# Tuning a nanobody against CodY

CodY is a global transcriptional regulator, here from Alicyclobacillaceae, and the sequence shown may cover only part of it. The site is a largely helical surface where acidic residues sit beside a hydrophobic patch.

Target: MDLLNKVRELGQLLHSSNDQVEFDDVAEFLSKVLSSNVYIVGRKGKILGYGVAEHALTEEWLDIMTKDQRFPGDFNKHLLRIEQTVVNLDETQKQPFYVFSPEENESFRSKYVSVAPVIGARERQGTLLFARSERPFEEDDLILAEYSATIVALEIVHARQQQKEEESRQRALAHLAVESLSFSELQAAKYLLDAVRESSDGIVVSSQIADEHGVTRSVIVNSIRKLESAGTIESRSLGMKGTHLRVLNAFVEDEIARQFER

Starting nanobody: QVQLVESGGGLVRPGGSLRLSCAASGSLSDTLRMGWYRQAPGKQRELVARIYVGGKIRYADSVKGRFTISRDNAKNAVYLQMNSLKPEDTAVYYCNALFRRSPFRTYWGQGTQVTVSS

Structures and outcomes are all computed rather than measured, with each binding change reflecting how a structure predictor rates that variant's interface. Numbering runs sequentially along each chain, without an antibody scheme.

At the start, the nanobody's CDR1 and CDR2 face target E22, D24, D25 and E28, while CDR3 reaches target L13 and F29. Each round edits the best design so far, called the template.

## Round 1: R33->F

Nanobody R33, in CDR1, packs against target D25 and forms a salt bridge with it. Swapping in phenylalanine is predicted to be strongly deleterious, so the template stays. No reliable pose emerges, probably because an uncharged ring cannot replace the ion pair.

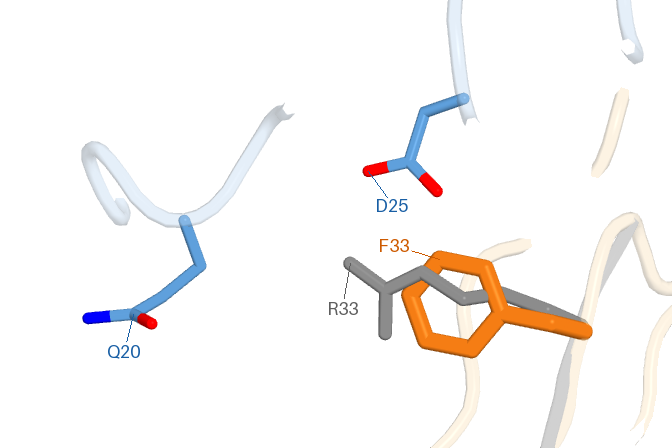
R33->F overlaid on the template's pose near target Q20 and D25, with the old side chain gray, the new one orange and target residues blue. Here and below, any dashes link polar atoms that lie close in one sampled model; only those that persist from model to model count as bonds in the text.

## Round 2: G54->S, F104->I

G54, in CDR2, makes no steady contact, while F104, in CDR3, lies against target E9, Q12, L13 and F29. The modelled interface improves, and both edits enter the template.

S54 hydrogen-bonds to target E28. I104 keeps most of the packing and adds a backbone hydrogen bond to target Q12. A small donor beside an acid makes chemical sense, but either edit could be responsible.

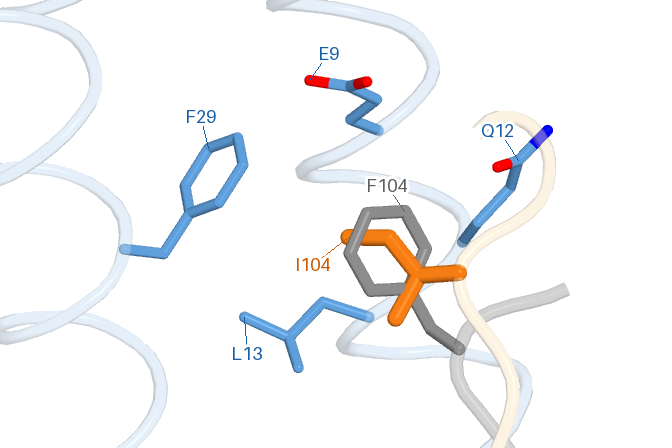
F104->I beside target E9, Q12, L13 and F29.

## Round 3: R100->W

R100, in CDR3, now forms a salt bridge with target E9 and packs on target F29 and K32. Tryptophan is expected to enhance affinity and is carried forward.

W100 rests on target F29, K32 and V33. Covering nonpolar surface and removing a positive charge near the lysine apparently outweigh the lost bridge.

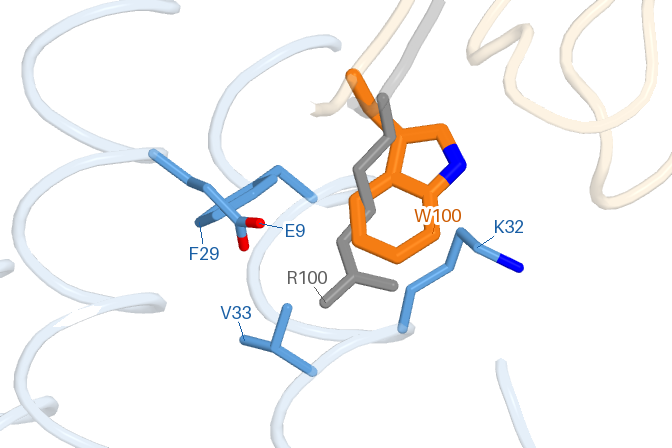
R100->W among target E9, F29, K32 and V33.

## Round 4: Y52->K, R101->H, S102->E

Y52, in CDR2, lies across target D24, D25 and E28, hydrogen-bonding to D25. In CDR3, R101 packs on target E9 and S102 grazes it.

The variant ranks far lower and is dropped. With no dependable pose to inspect, the lost ring and a new acid near target E9 are both suspects.

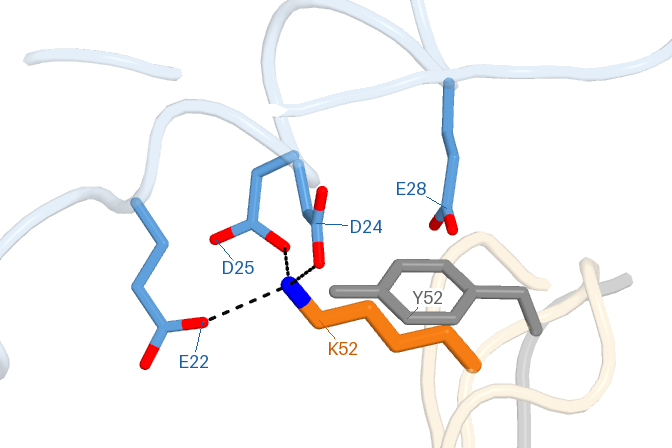
Y52->K with target E22, D24, D25 and E28.

## Round 5: K56->E, R101->H

K56, in CDR2, pairs with target D24 and E28 and hydrogen-bonds to the backbone of target Y50. R101 rests on target E9.

Predicted affinity falls sharply, and neither edit is kept. The model finds no convincing pose. Charge repulsion at position 56 is a likely cause, though H101 may contribute.

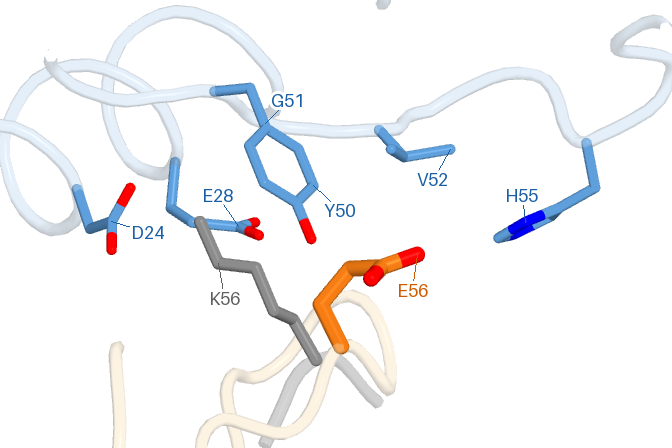
K56->E near target D24, E28 and Y50.

## Round 6: T106->N

T106, in CDR3, only brushes target S16. Asparagine is predicted to be neutral, leaving the template unchanged. It makes the same glancing contact, suggesting that little depends on this side chain in this pose.

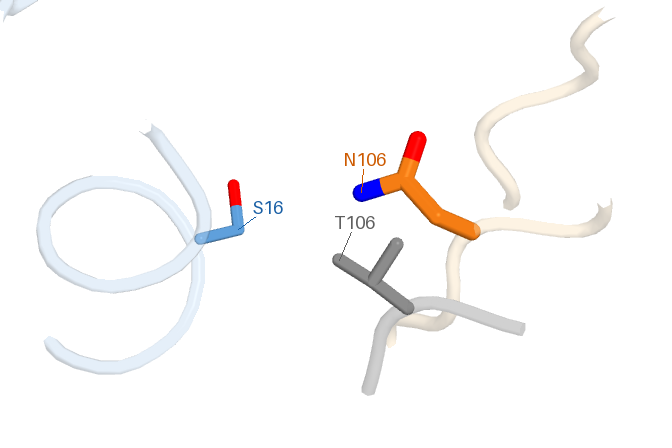
T106->N next to target S16.

## Round 7: Y52->N, R58->Y, I104->R

Y52 covers the target's acidic cluster, R58 in CDR2 pairs with target D24, and I104 packs on target E9, Q12 and L13. The modelled interface deteriorates, so the template stands.

The pose shifts. N52 retains only target E28, while Y58 and R104 find no steady partners. Losing both a salt bridge and nonpolar packing plausibly contributes.

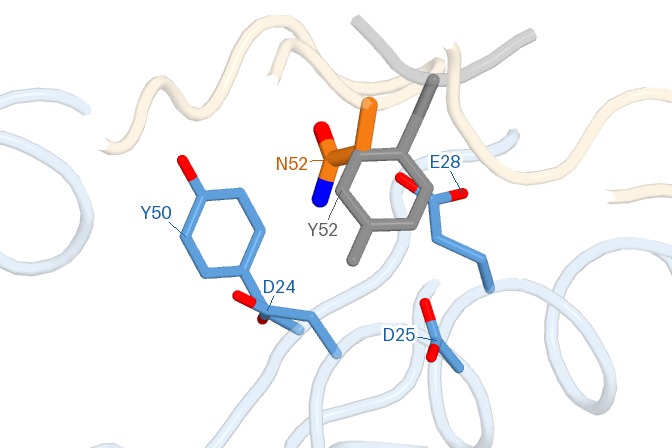
Y52->N facing target D24, D25, E28 and Y50.

## Round 8: R58->K, L98->I, S102->Y

R58 bridges to target D24, L98 in CDR3 touches target L13, and S102 skims target E9. Together the edits are expected to reduce affinity and are set aside.

K58 switches to target E22, I98 loses contact, and Y102 packs along target R8, E9 and Q12. The tyrosine's added contacts do not secure a better result, and no single cause stands out.

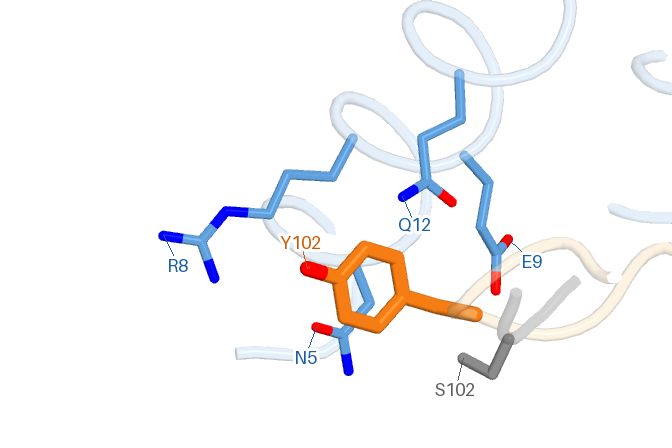
S102->Y alongside target R8, E9 and Q12.

## Round 9: Y52->N, S54->H

Y52 hydrogen-bonds to target D25, and S54 to target E28. This pair ranks far below the template and is discarded.

N52 has no steady contact, H54 leans on target V52, and nanobody K56 loses its bridge to target E28. The edits seem to loosen CDR2's hold on the acids.

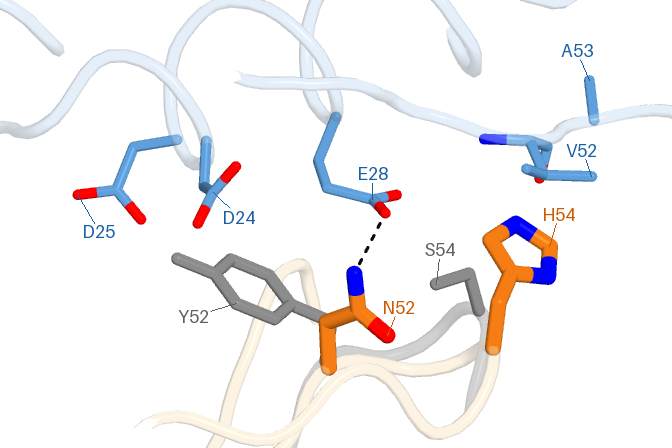
S54->H and Y52->N near target D24, D25, E28 and V52.

## Round 10: R33->M, S54->A, R105->N

R33 pairs with target D25, S54 bonds to target E28, and R105 in CDR3 has no steady partner. The combination is predicted to be deleterious and is not adopted.

M33 and A54 scarcely reach their former partners, and N105 grazes target S16. Nanobody R50, in CDR2, moves from target E22 to D25, apparently without making up for the lost polar bonds.

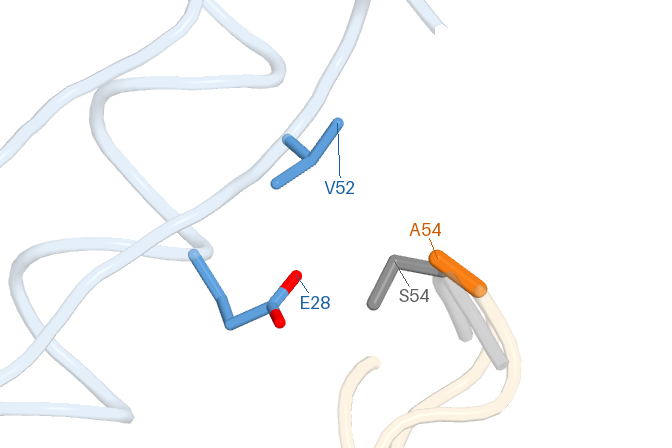
S54->A beside target E28 and V52.

## Round 11: W100->Y

W100 sits against target F29, K32 and V33. Tyrosine ranks about level, and tryptophan stays. Y100 packs only on target K32, hinting that an uncharged aromatic there matters more than the extra coverage.

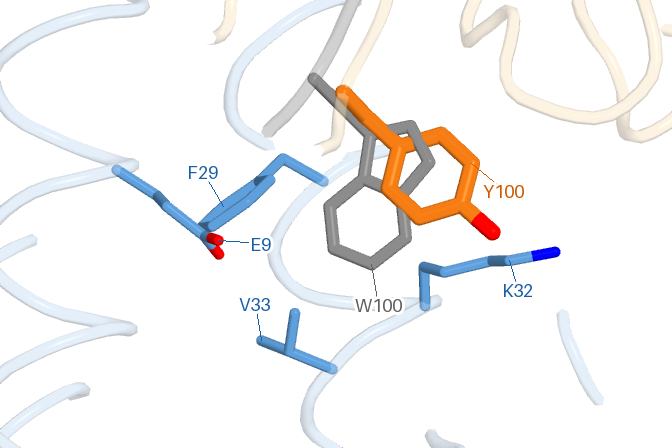
W100->Y with target F29, K32 and V33.

## Round 12: Y52->S, S54->V

Y52 spans target D24, D25 and E28, with S54 also bonding to E28. The modelled interface deteriorates badly, and the template is retained. No trustworthy pose remains, perhaps because serine cannot fill the ring's space and valine offers no side-chain hydrogen bond.

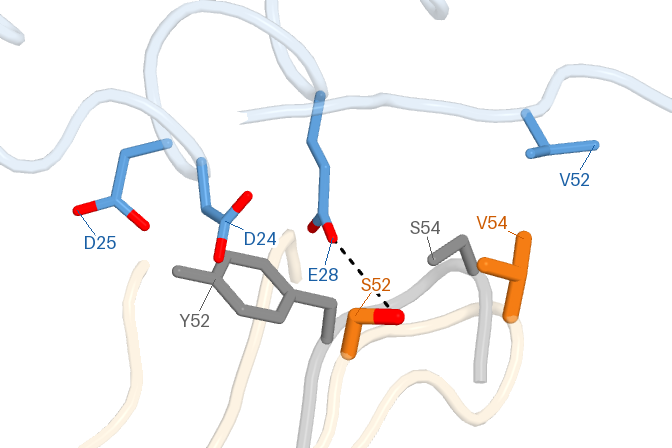
Y52->S and S54->V near target D24, D25, E28 and V52.

## Round 13: T31->L, R101->G, I104->W

T31, in CDR1, has no steady contact. R101 packs on target E9, and I104 on target E9, Q12 and L13. The trio is predicted to be beneficial and becomes the template.

In a shifted pose, W104 packs on target E9, L13, V21 and F29 and hydrogen-bonds to E9's backbone. L31 remains out of contact and G101 barely reaches the target. Nanobody R33 gains a bond to target Q20's backbone. Tryptophan's broad ring and NH donor offer an attractive explanation, although it is not tested alone.

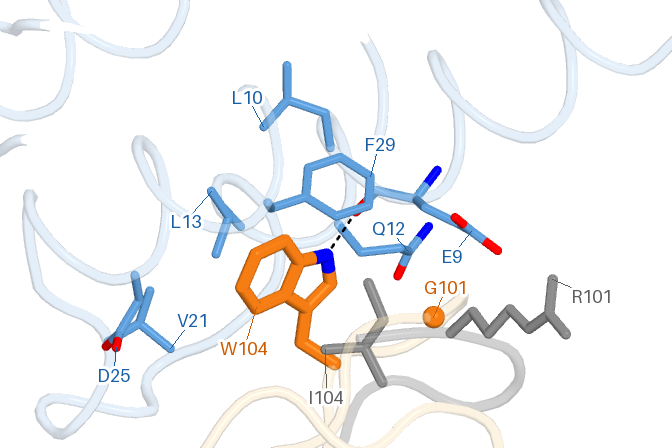
I104->W and R101->G near target E9, L13, V21 and F29, with the old binder overlaid on the new pose.

## Round 14: R33->H, Y52->K, W104->Y

R33 and Y52 both hold target D25, while W104 covers the hydrophobic patch. A large drop in affinity is predicted, so the template is kept. The pose becomes unreliable, and with three well-connected residues replaced, the blame cannot be divided.

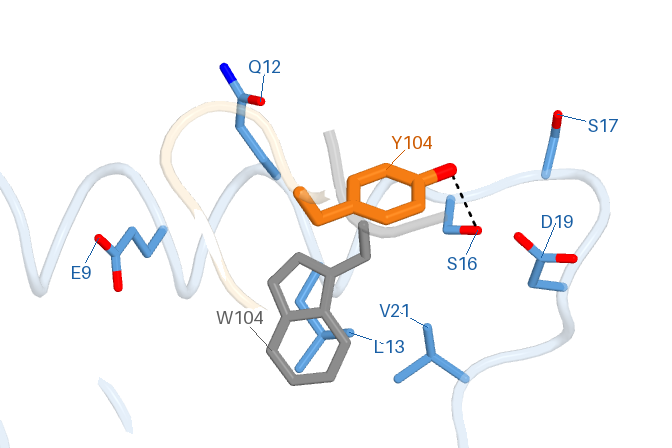
W104->Y among target E9, Q12, L13 and V21.

## Round 15: L32->F, Y52->F

L32, in CDR1, packs on target D25 and E28, as does Y52, which also hydrogen-bonds to D25. The variant ranks lower and goes no further.

F32 extends to target F29, and F52 keeps the tyrosine's packing but loses its hydrogen bond. The missing hydroxyl may be the cost, though extra bulk at 32 could also matter.

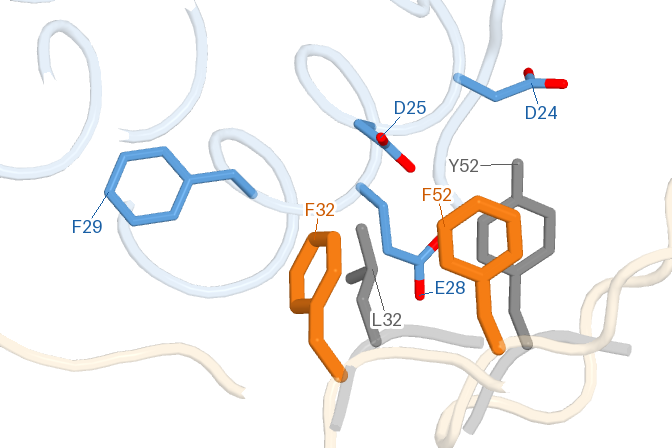
Y52->F and L32->F against target D24, D25, E28 and F29.

## Round 16: R58->K, G101->R

R58 pairs with target D24 and packs on target Y50, while G101 skims target E9 and Q12. Predicted affinity is essentially unchanged, and the template stays.

K58 preserves the salt bridge, and R101 hardly touches target E9. Either positive side chain seems workable at 58, and glycine looks dispensable at 101.

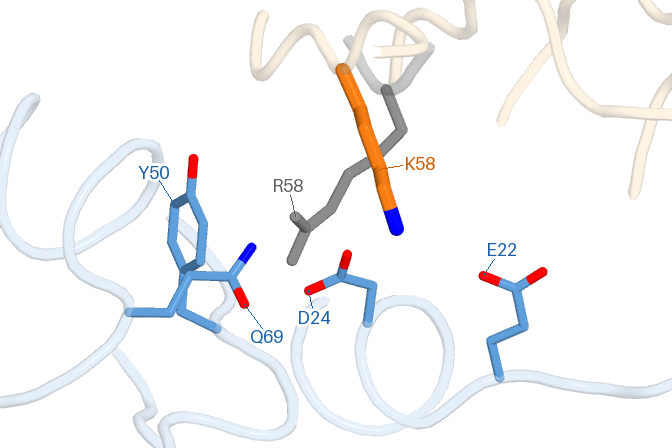
R58->K near target E22, D24 and Y50.

## Round 17: R33->L, R50->Q, K56->R

All three original residues form salt bridges: R33 with target D25, R50 with target E22 and D25, and K56 with target D24 and E28. The edits are expected to reduce affinity and are left out.

L33 barely meets target D25, and Q50 loses contact. R56 gains a hydrogen bond to target Y50 but bridges only to D24. Weaker charge pairing is the likely reason.

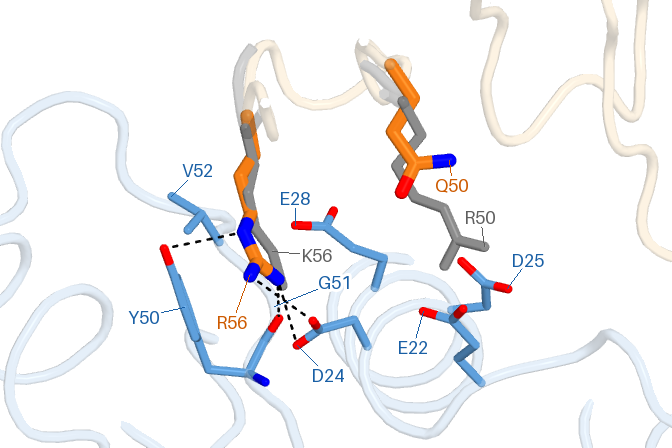
K56->R and R50->Q facing target E22, D24, D25, E28 and Y50.

## What this target wants

The best design comes from round 13 and carries T31->L, G54->S, R100->W, R101->G and I104->W. It ranks far above the start, with a confidently predicted interface.

Final nanobody: QVQLVESGGGLVRPGGSLRLSCAASGSLSDLLRMGWYRQAPGKQRELVARIYVSGKIRYADSVKGRFTISRDNAKNAVYLQMNSLKPEDTAVYYCNALFWGSPWRTYWGQGTQVTVSS

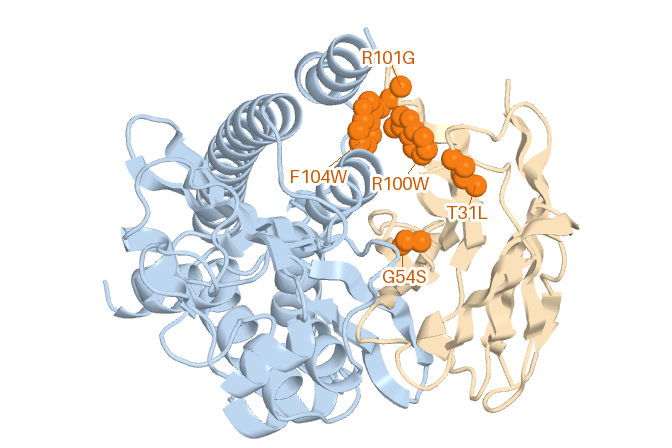
The final complex, with the target pale blue, the binder pale orange and side chains that differ from the start as orange spheres.

The predictions favor positive side chains at nanobody positions 33, 50, 56 and 58, facing target E22, D24, D25 and E28. Among these acids, they favor tyrosine at 52, with its ring and hydroxyl, and a small donor such as serine at 54. For the hydrophobic patch, they favor an uncharged aromatic at 100, beside target K32, and tryptophan at 104, over target L13, V21 and F29.

They argue against removing R33's charge, placing an acid at 56, putting arginine at 104 or replacing Y52. Of these warnings, only the first is backed by a single-edit test, and the rest are inferred from combinations.